The starting design was a 122-residue nanobody (VHH) set against a virginiamycin B lyase family protein from Actinomycetes, possibly a single domain of it. All structures and binding effects described here came from computational prediction, not from laboratory measurement.

Target sequence: MADSAAEPYALTTGPDGALWFTLVHSGRIGRFVPGREPTSHRLAPDSGPTVITPGPDGALWFTEHKADRIGRITTDGVIDEFDLPTPGCGPFGIAAGPDGALWTALEIGALARVTPADSTT

Starting nanobody: QVQLQESGGGLVQAGGSLRLSCAASGNTDSIKDTGWYRQAPGKEREFVASISKNGIEEYADSVKGRFTISRDNAKNTVYLQMNSLKPEDTAVYYCAVGVYDERRRRPTFPYWGQGTQVTVSS

Residues are numbered sequentially along each chain, not by an antibody scheme. The nanobody sat with its CDR2 alongside a target strand, where binder Glu57, Tyr59 and framework Asp61 made backbone hydrogen bonds to target Arg113, Leu111 and Gly109, respectively. Binder Lys64 also lay against that leucine. Nearby, binder Asp33, Ser52, Ile56 and Glu58 gathered around Pro85 in a target loop.

Each mutant was built from, and compared with, the best design so far, called the parent sequence.

## Mutant 1: E58T

Binder Glu58 lay against target Pro85, Leu106 and Ala112 and hydrogen-bonded to both the backbone and side chain of target Thr86. For the E58T mutant, predicted affinity declined. No reliable binding pose emerged, but threonine was probably too short to reach the same hydrogen-bond partners.

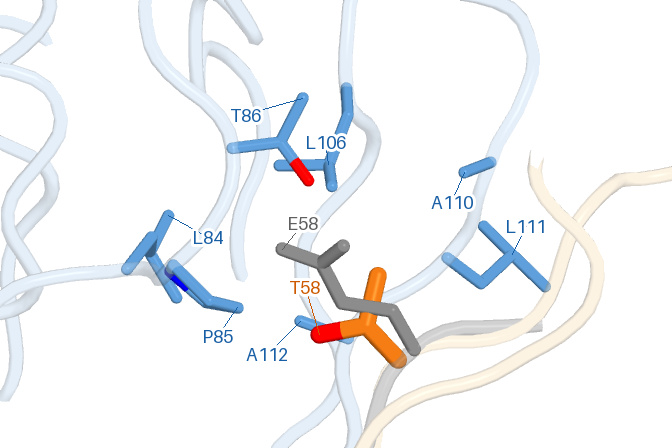
E58T is shown near target Pro85, Thr86 and Leu106, with the old side chain gray, the new one orange and target residues blue. Here and below, any dashes link polar atoms that lie close in one sampled model; a bond that most other predictions lack is treated as absent in the text.

## Mutant 2: I56Y

Binder Ile56, in CDR2, rested on a nonpolar patch formed by target Leu84, Pro85 and Val114. With I56Y, the nanobody was predicted to bind far more loosely than the parent sequence. Its placement became uncertain, perhaps because a long, rigid ring could not fit where the compact isoleucine had.

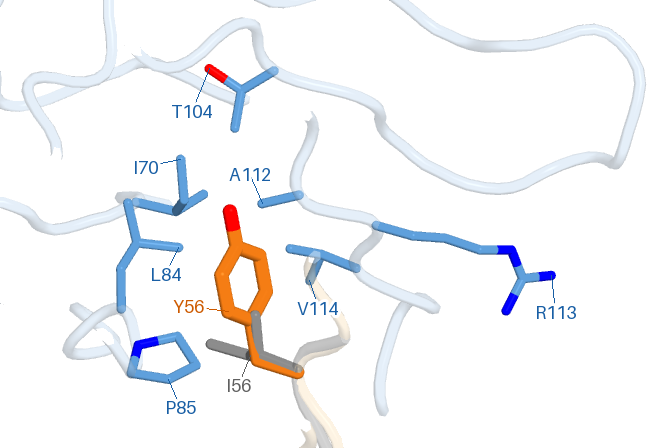
I56Y is overlaid on the parent's pose beside target Leu84, Pro85 and Val114.

## Mutant 3: S52L+E58G

In CDR2, Ser52 touched target Pro85, while Glu58 held the neighboring target Thr86. The pair of mutations brought a large predicted loss of affinity, with no dependable pose. Glycine removed the hydrogen-bonding carboxylate and leucine may have crowded the proline, so either could have been responsible.

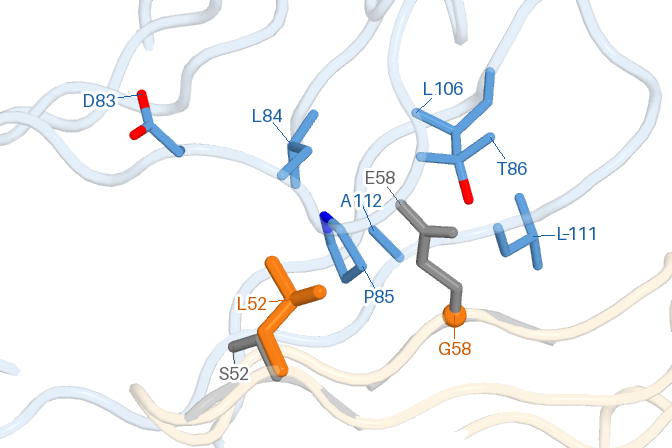
S52L+E58G is overlaid on the parent's pose near target Pro85 and Thr86.

## Mutant 4: D33R+G55L+Y59D

Binder Asp33, in CDR1, contacted target Pro85. In CDR2, Gly55 grazed target Arg113, and Tyr59 leaned on target Trp103 while pairing with the backbone of target Leu111. Swapping in all three mutations left a much weaker predicted binder that could not be placed reliably. Extra bulk near the proline and loss of the aromatic ring were both plausible causes.

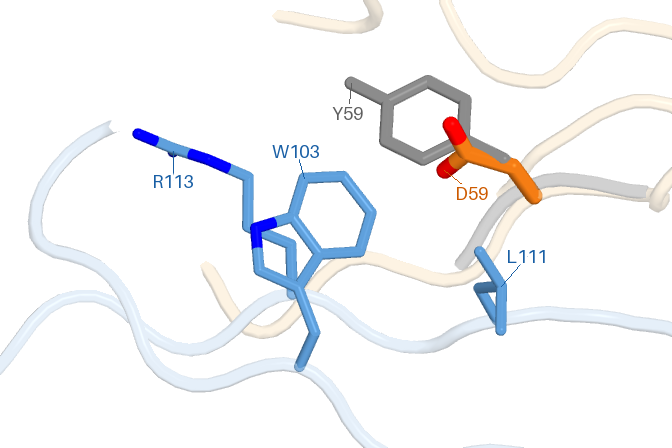
Y59D is overlaid on the parent's pose with target Trp103, Leu111 and Arg113.

## Mutant 5: I56G+Y59L

Binder Ile56 covered target Leu84, Pro85 and Val114, and binder Tyr59 met target Trp103 and Leu111. The computed change in binding was a steep decrease. The complex was left poorly defined. Glycine would have uncovered the nonpolar patch and made CDR2 more flexible, though Y59L may also have contributed.

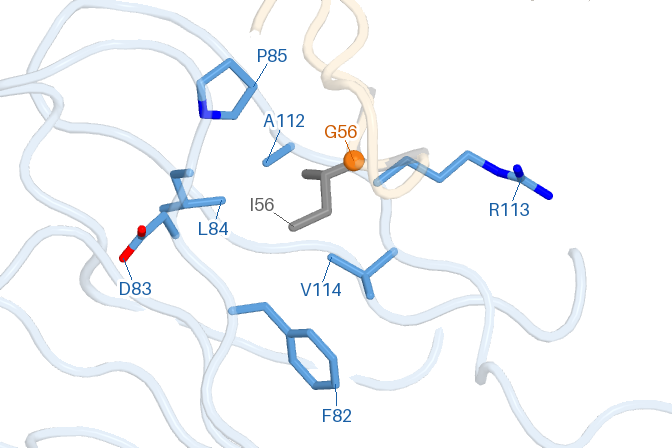
I56G is overlaid on the parent's pose among target Leu84, Pro85 and Val114.

## Mutant 6: D33T

Binder Asp33 placed a charged side chain next to the ring of target Pro85. For D33T, predicted affinity improved, and this mutant became the parent sequence. Thr33 touched the same proline. A small, neutral residue with a methyl group probably suited that nonpolar ring better than a carboxylate, which is costly to strip of water.

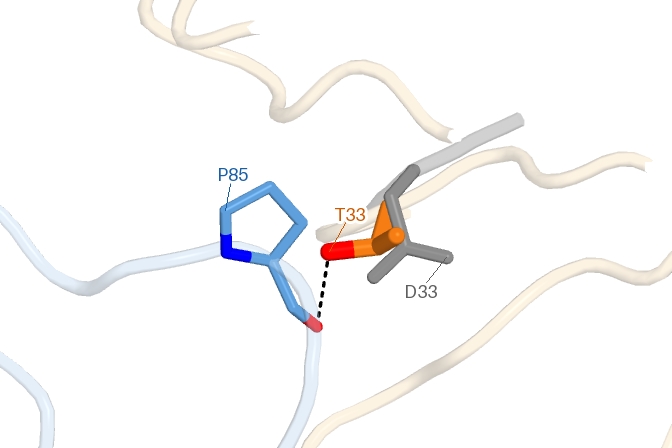
D33T is shown beside target Pro85.

## Mutant 7: S52G+E58H+F109H

Binder Ser52 touched target Pro85, binder Glu58 bonded to target Thr86, and Phe109 in CDR3 brushed target Pro85 and Pro87. The resulting nanobody was modelled as a far looser binder than the parent sequence, with no trustworthy pose. Histidine probably could not reproduce the glutamate's hydrogen bonds, but the three effects could not be separated.

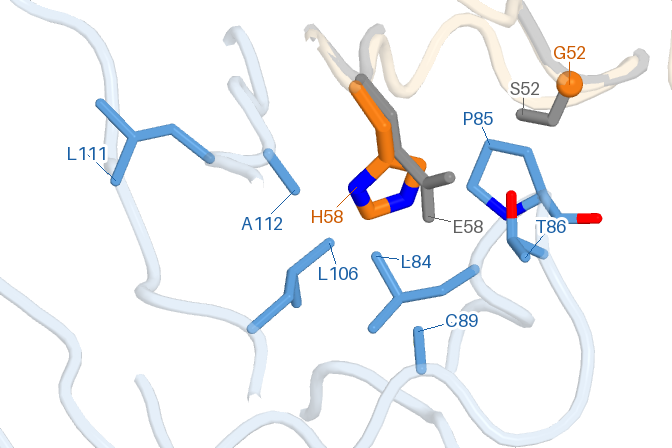
S52G and E58H are overlaid on the parent's pose near target Pro85, Thr86 and Leu106.

## Mutant 8: E58I

Besides bonding to target Thr86, binder Glu58 had nonpolar neighbors in target Pro85, Leu106 and Ala112. E58I gave a large loss of predicted affinity, and no clear binding mode remained. Hydrophobic contact alone apparently could not replace a polar group reaching the target loop.

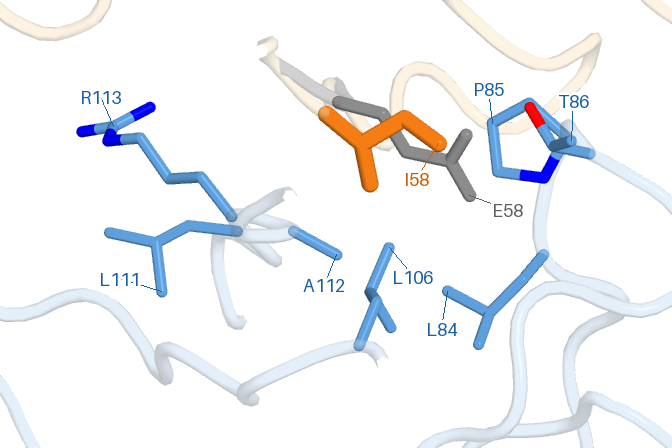
E58I is overlaid on the parent's pose with target Thr86, Leu106 and Ala112.

## Mutant 9: I56L+Y59R

In this parent sequence, binder Ile56 touched target Phe82 as well as Leu84, Pro85 and Val114, while binder Tyr59 kept only its backbone bond to target Leu111. With both mutations, the nanobody ended up much weaker in the prediction and lacked a reliable pose. Leucine's different branching may have fitted poorly, or arginine's charge may have been unwelcome.

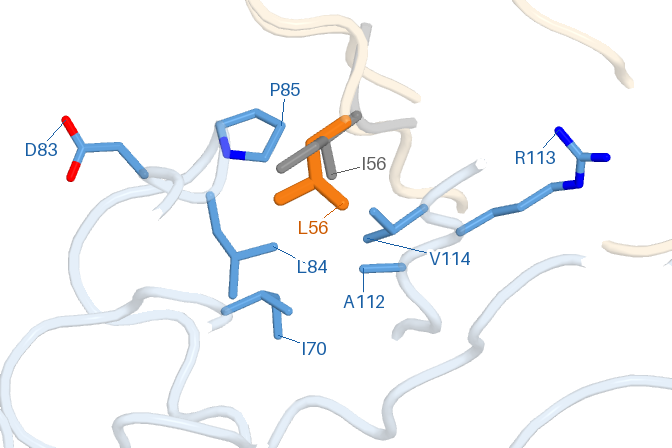
I56L is overlaid on the parent's pose beside target Leu84, Pro85 and Val114.

## Mutant 10: S52Q

Binder Ser52 sat directly against target Pro85. The modelled effect of S52Q on binding was a sharp decrease. New contacts could not be assigned, but this single mutation suggested that there was little room for a longer side chain, in line with the earlier mutant containing S52L.

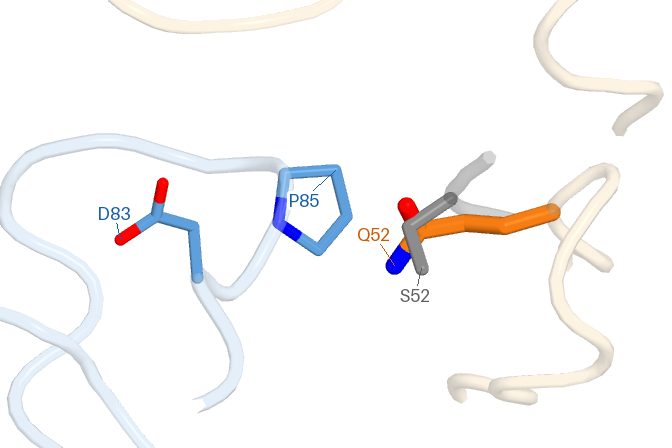
S52Q is shown near target Asp83 and Pro85.

## Mutant 11: Y59F

Binder Tyr59 held target Leu111 through its backbone. For Y59F, predicted affinity held about steady, and the parent sequence was kept. Phe59 made the same bond, although CDR3 Pro107 lost its contact with target Pro87. The hydroxyl seemed dispensable, as would be expected for a main-chain interaction.

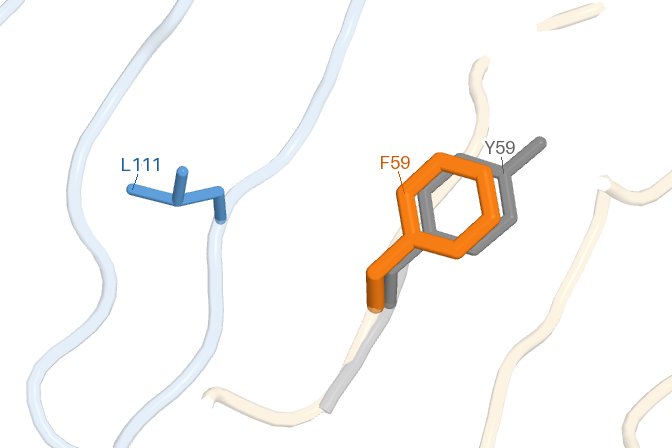
Y59F is shown next to target Leu111.

## Mutant 12: I56Y+Y59W+F109L

Binder Ile56 occupied the patch around target Leu84, binder Tyr59 paired with target Leu111, and binder Phe109 skimmed target Pro85 and Pro87. This combination was predicted to bind far less tightly than the parent sequence, and its position was unresolved. I56Y had been damaging alone and could have sufficed, so little was learned about the other two.

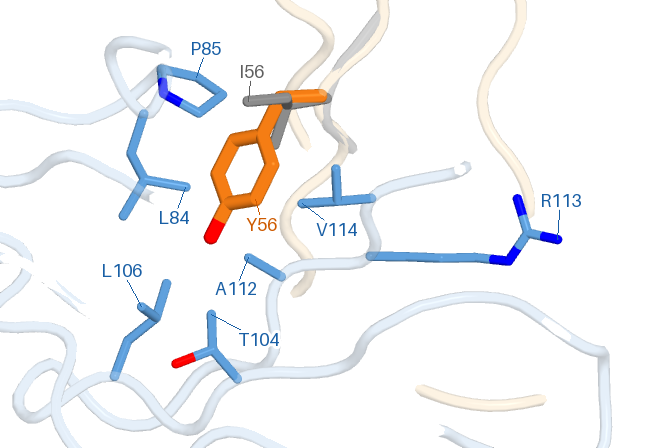
I56Y is overlaid on the parent's pose among target Leu84, Pro85 and Val114.

## Mutant 13: S50L+E57P+E58I

In CDR2, Ser50 lightly touched target Pro85 and Thr86, Glu57 made a backbone bond and a salt bridge with target Arg113, and Glu58 bonded to target Thr86. The mutant showed a heavy predicted loss of affinity, without a credible pose. E58I had already been costly alone. Proline, which has no backbone NH to donate, may also have disrupted the strand pairing.

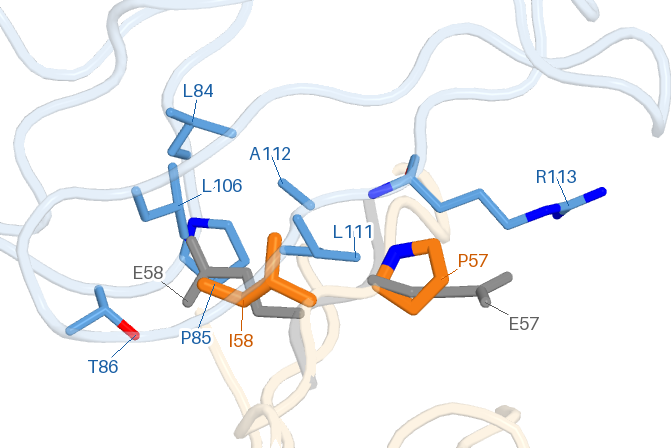
E57P and E58I are overlaid on the parent's pose near target Thr86 and Arg113.

## Mutant 14: Y100W+P107V

Both mutations lay in CDR3, where Tyr100 had no consistent target contact and Pro107 rested on target Pro87. Swapping them in gave a stronger predicted binder, which became the parent sequence. Val107 kept the contact with target Pro87, and binder Phe109 now settled against that proline too. Trp100 still made no lasting contact. A small rearrangement of CDR3 may have helped, but neither mutation could be credited alone.

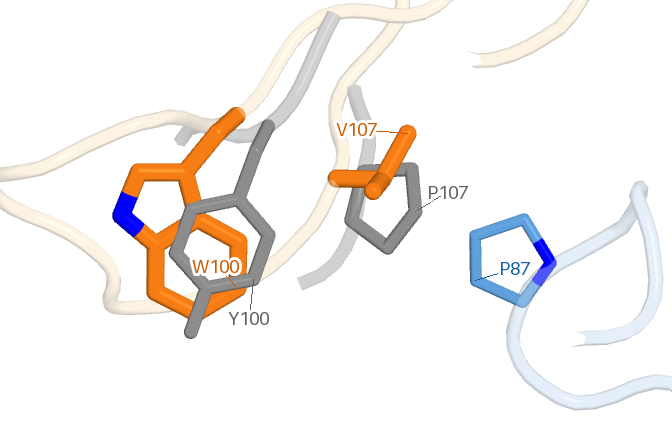
Y100W+P107V is shown with target Pro87.

## Mutant 15: N54Y+I56L

In CDR2, Asn54 just reached target Phe82, and Ile56 lay on target Leu84, Pro85 and Val114. The computed change in binding was a large decrease, leaving no well-defined complex. Both mutants containing I56L had now fared badly, hinting that side-chain shape mattered there, although the bulky tyrosine could also have been responsible.

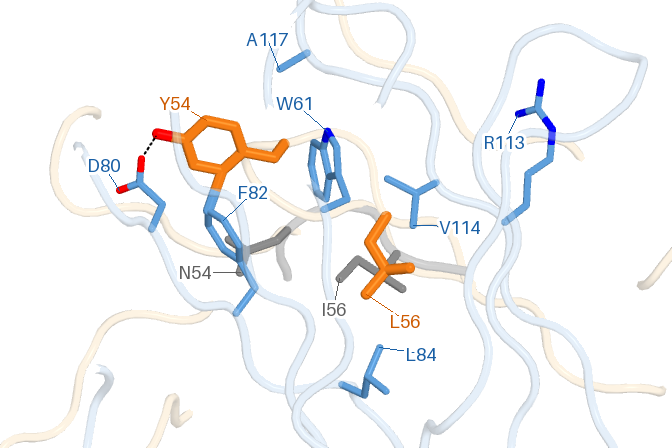
N54Y+I56L is shown near target Phe82, Leu84 and Val114.

## Mutant 16: E58D

Binder Glu58 still hydrogen-bonded to target Thr86 while lying among target Pro85, Leu106 and Ala112. For E58D, predicted affinity fell steeply, and the nanobody could not be placed with confidence. Aspartate carries the same charge but is one methylene shorter, so the position appeared to depend on glutamate's reach.

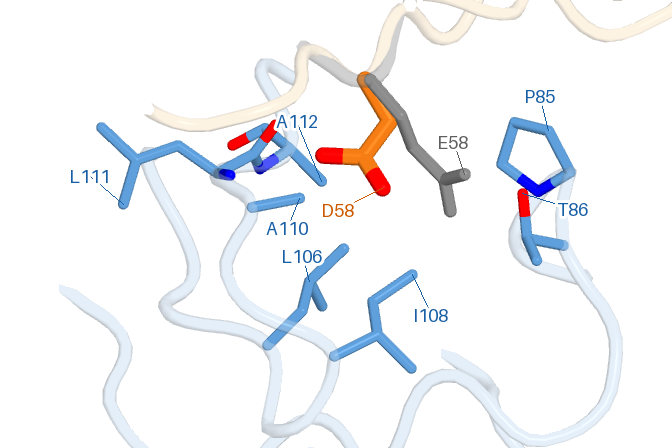
E58D is overlaid on the parent's pose beside target Pro85, Thr86 and Leu106.

## Mutant 17: T33A+S52G+V107P

Binder Thr33 and Ser52 both touched target Pro85, and binder Val107, here returned to proline, touched target Pro87. The resulting nanobody was predicted to bind far more tightly than the parent sequence and replaced it.

Ala33 and Pro107 kept those contacts, while Gly52 only grazed target Pro85. Elsewhere, binder Ser50 gained a hydrogen bond to target Thr86, binder Asn54 gained one to the backbone of target Asp83, and framework Phe47 came against target Ala110. Smaller residues at 33 and 52 may have let the target loop nestle closer, though no mutation was isolated. S52G had also appeared in mutant 7, where losing binder Glu58 could have masked any benefit.

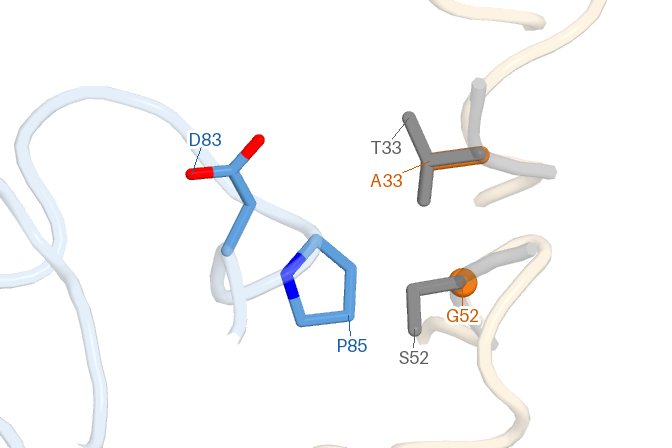
T33A and S52G are shown with target Asp83 and Pro85.

## Mutant 18: A33K+E57Y+E58V

Binder Ala33 touched target Pro85, binder Glu57 formed the salt bridge to target Arg113, and binder Glu58 bonded to target Thr86. Together the mutations caused a large predicted loss of affinity, with no reliable pose. Losing Glu58 was probably enough, and removing the salt bridge or placing lysine by the proline may have added to the cost.

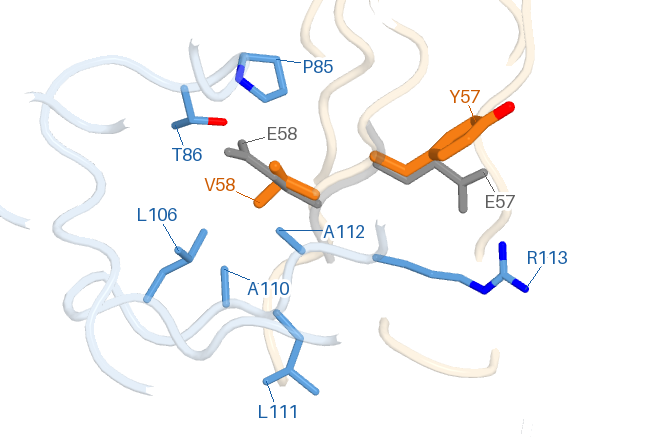
E57Y and E58V are shown near target Thr86, Leu106 and Arg113.

## The final design and what the target wants

The best design was mutant 17, which differed from the start by D33A+S52G+Y100W. It was predicted to bind far better than the starting nanobody, with a confidently modelled interface.

Final nanobody: QVQLQESGGGLVQAGGSLRLSCAASGNTDSIKATGWYRQAPGKEREFVASIGKNGIEEYADSVKGRFTISRDNAKNTVYLQMNSLKPEDTAVYYCAVGVWDERRRRPTFPYWGQGTQVTVSS

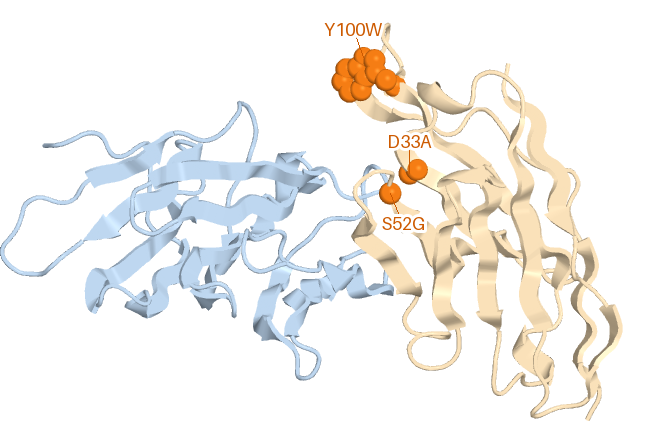
The whole final complex is shown with the target pale blue, the binder pale orange and the side chains that differ from the start as orange spheres.

The predictions favored a binder that paired backbone to backbone with target Gly109, Leu111 and Arg113 while enclosing the loop around target Pro85. The clearest requirement was glutamate at binder position 58, long enough to hydrogen-bond to target Thr86. Compact, nonpolar Ile56 on the binder suited target Leu84, Pro85 and Val114. Binder Glu57 complemented target Arg113, though it was never changed alone, and binder position 59 accepted either tyrosine or phenylalanine.

Around that core, the predictions favored small, uncharged residues at binder positions 33 and 52, polar Ser50 and Asn54 for added hydrogen bonds, and nonpolar residues at 107 and 109 against target Pro87. The contacts did not explain any contribution from binder Trp100. They argued against replacing binder Glu58, even with aspartate, putting tyrosine at position 56, or adding long side chains beside target Pro85.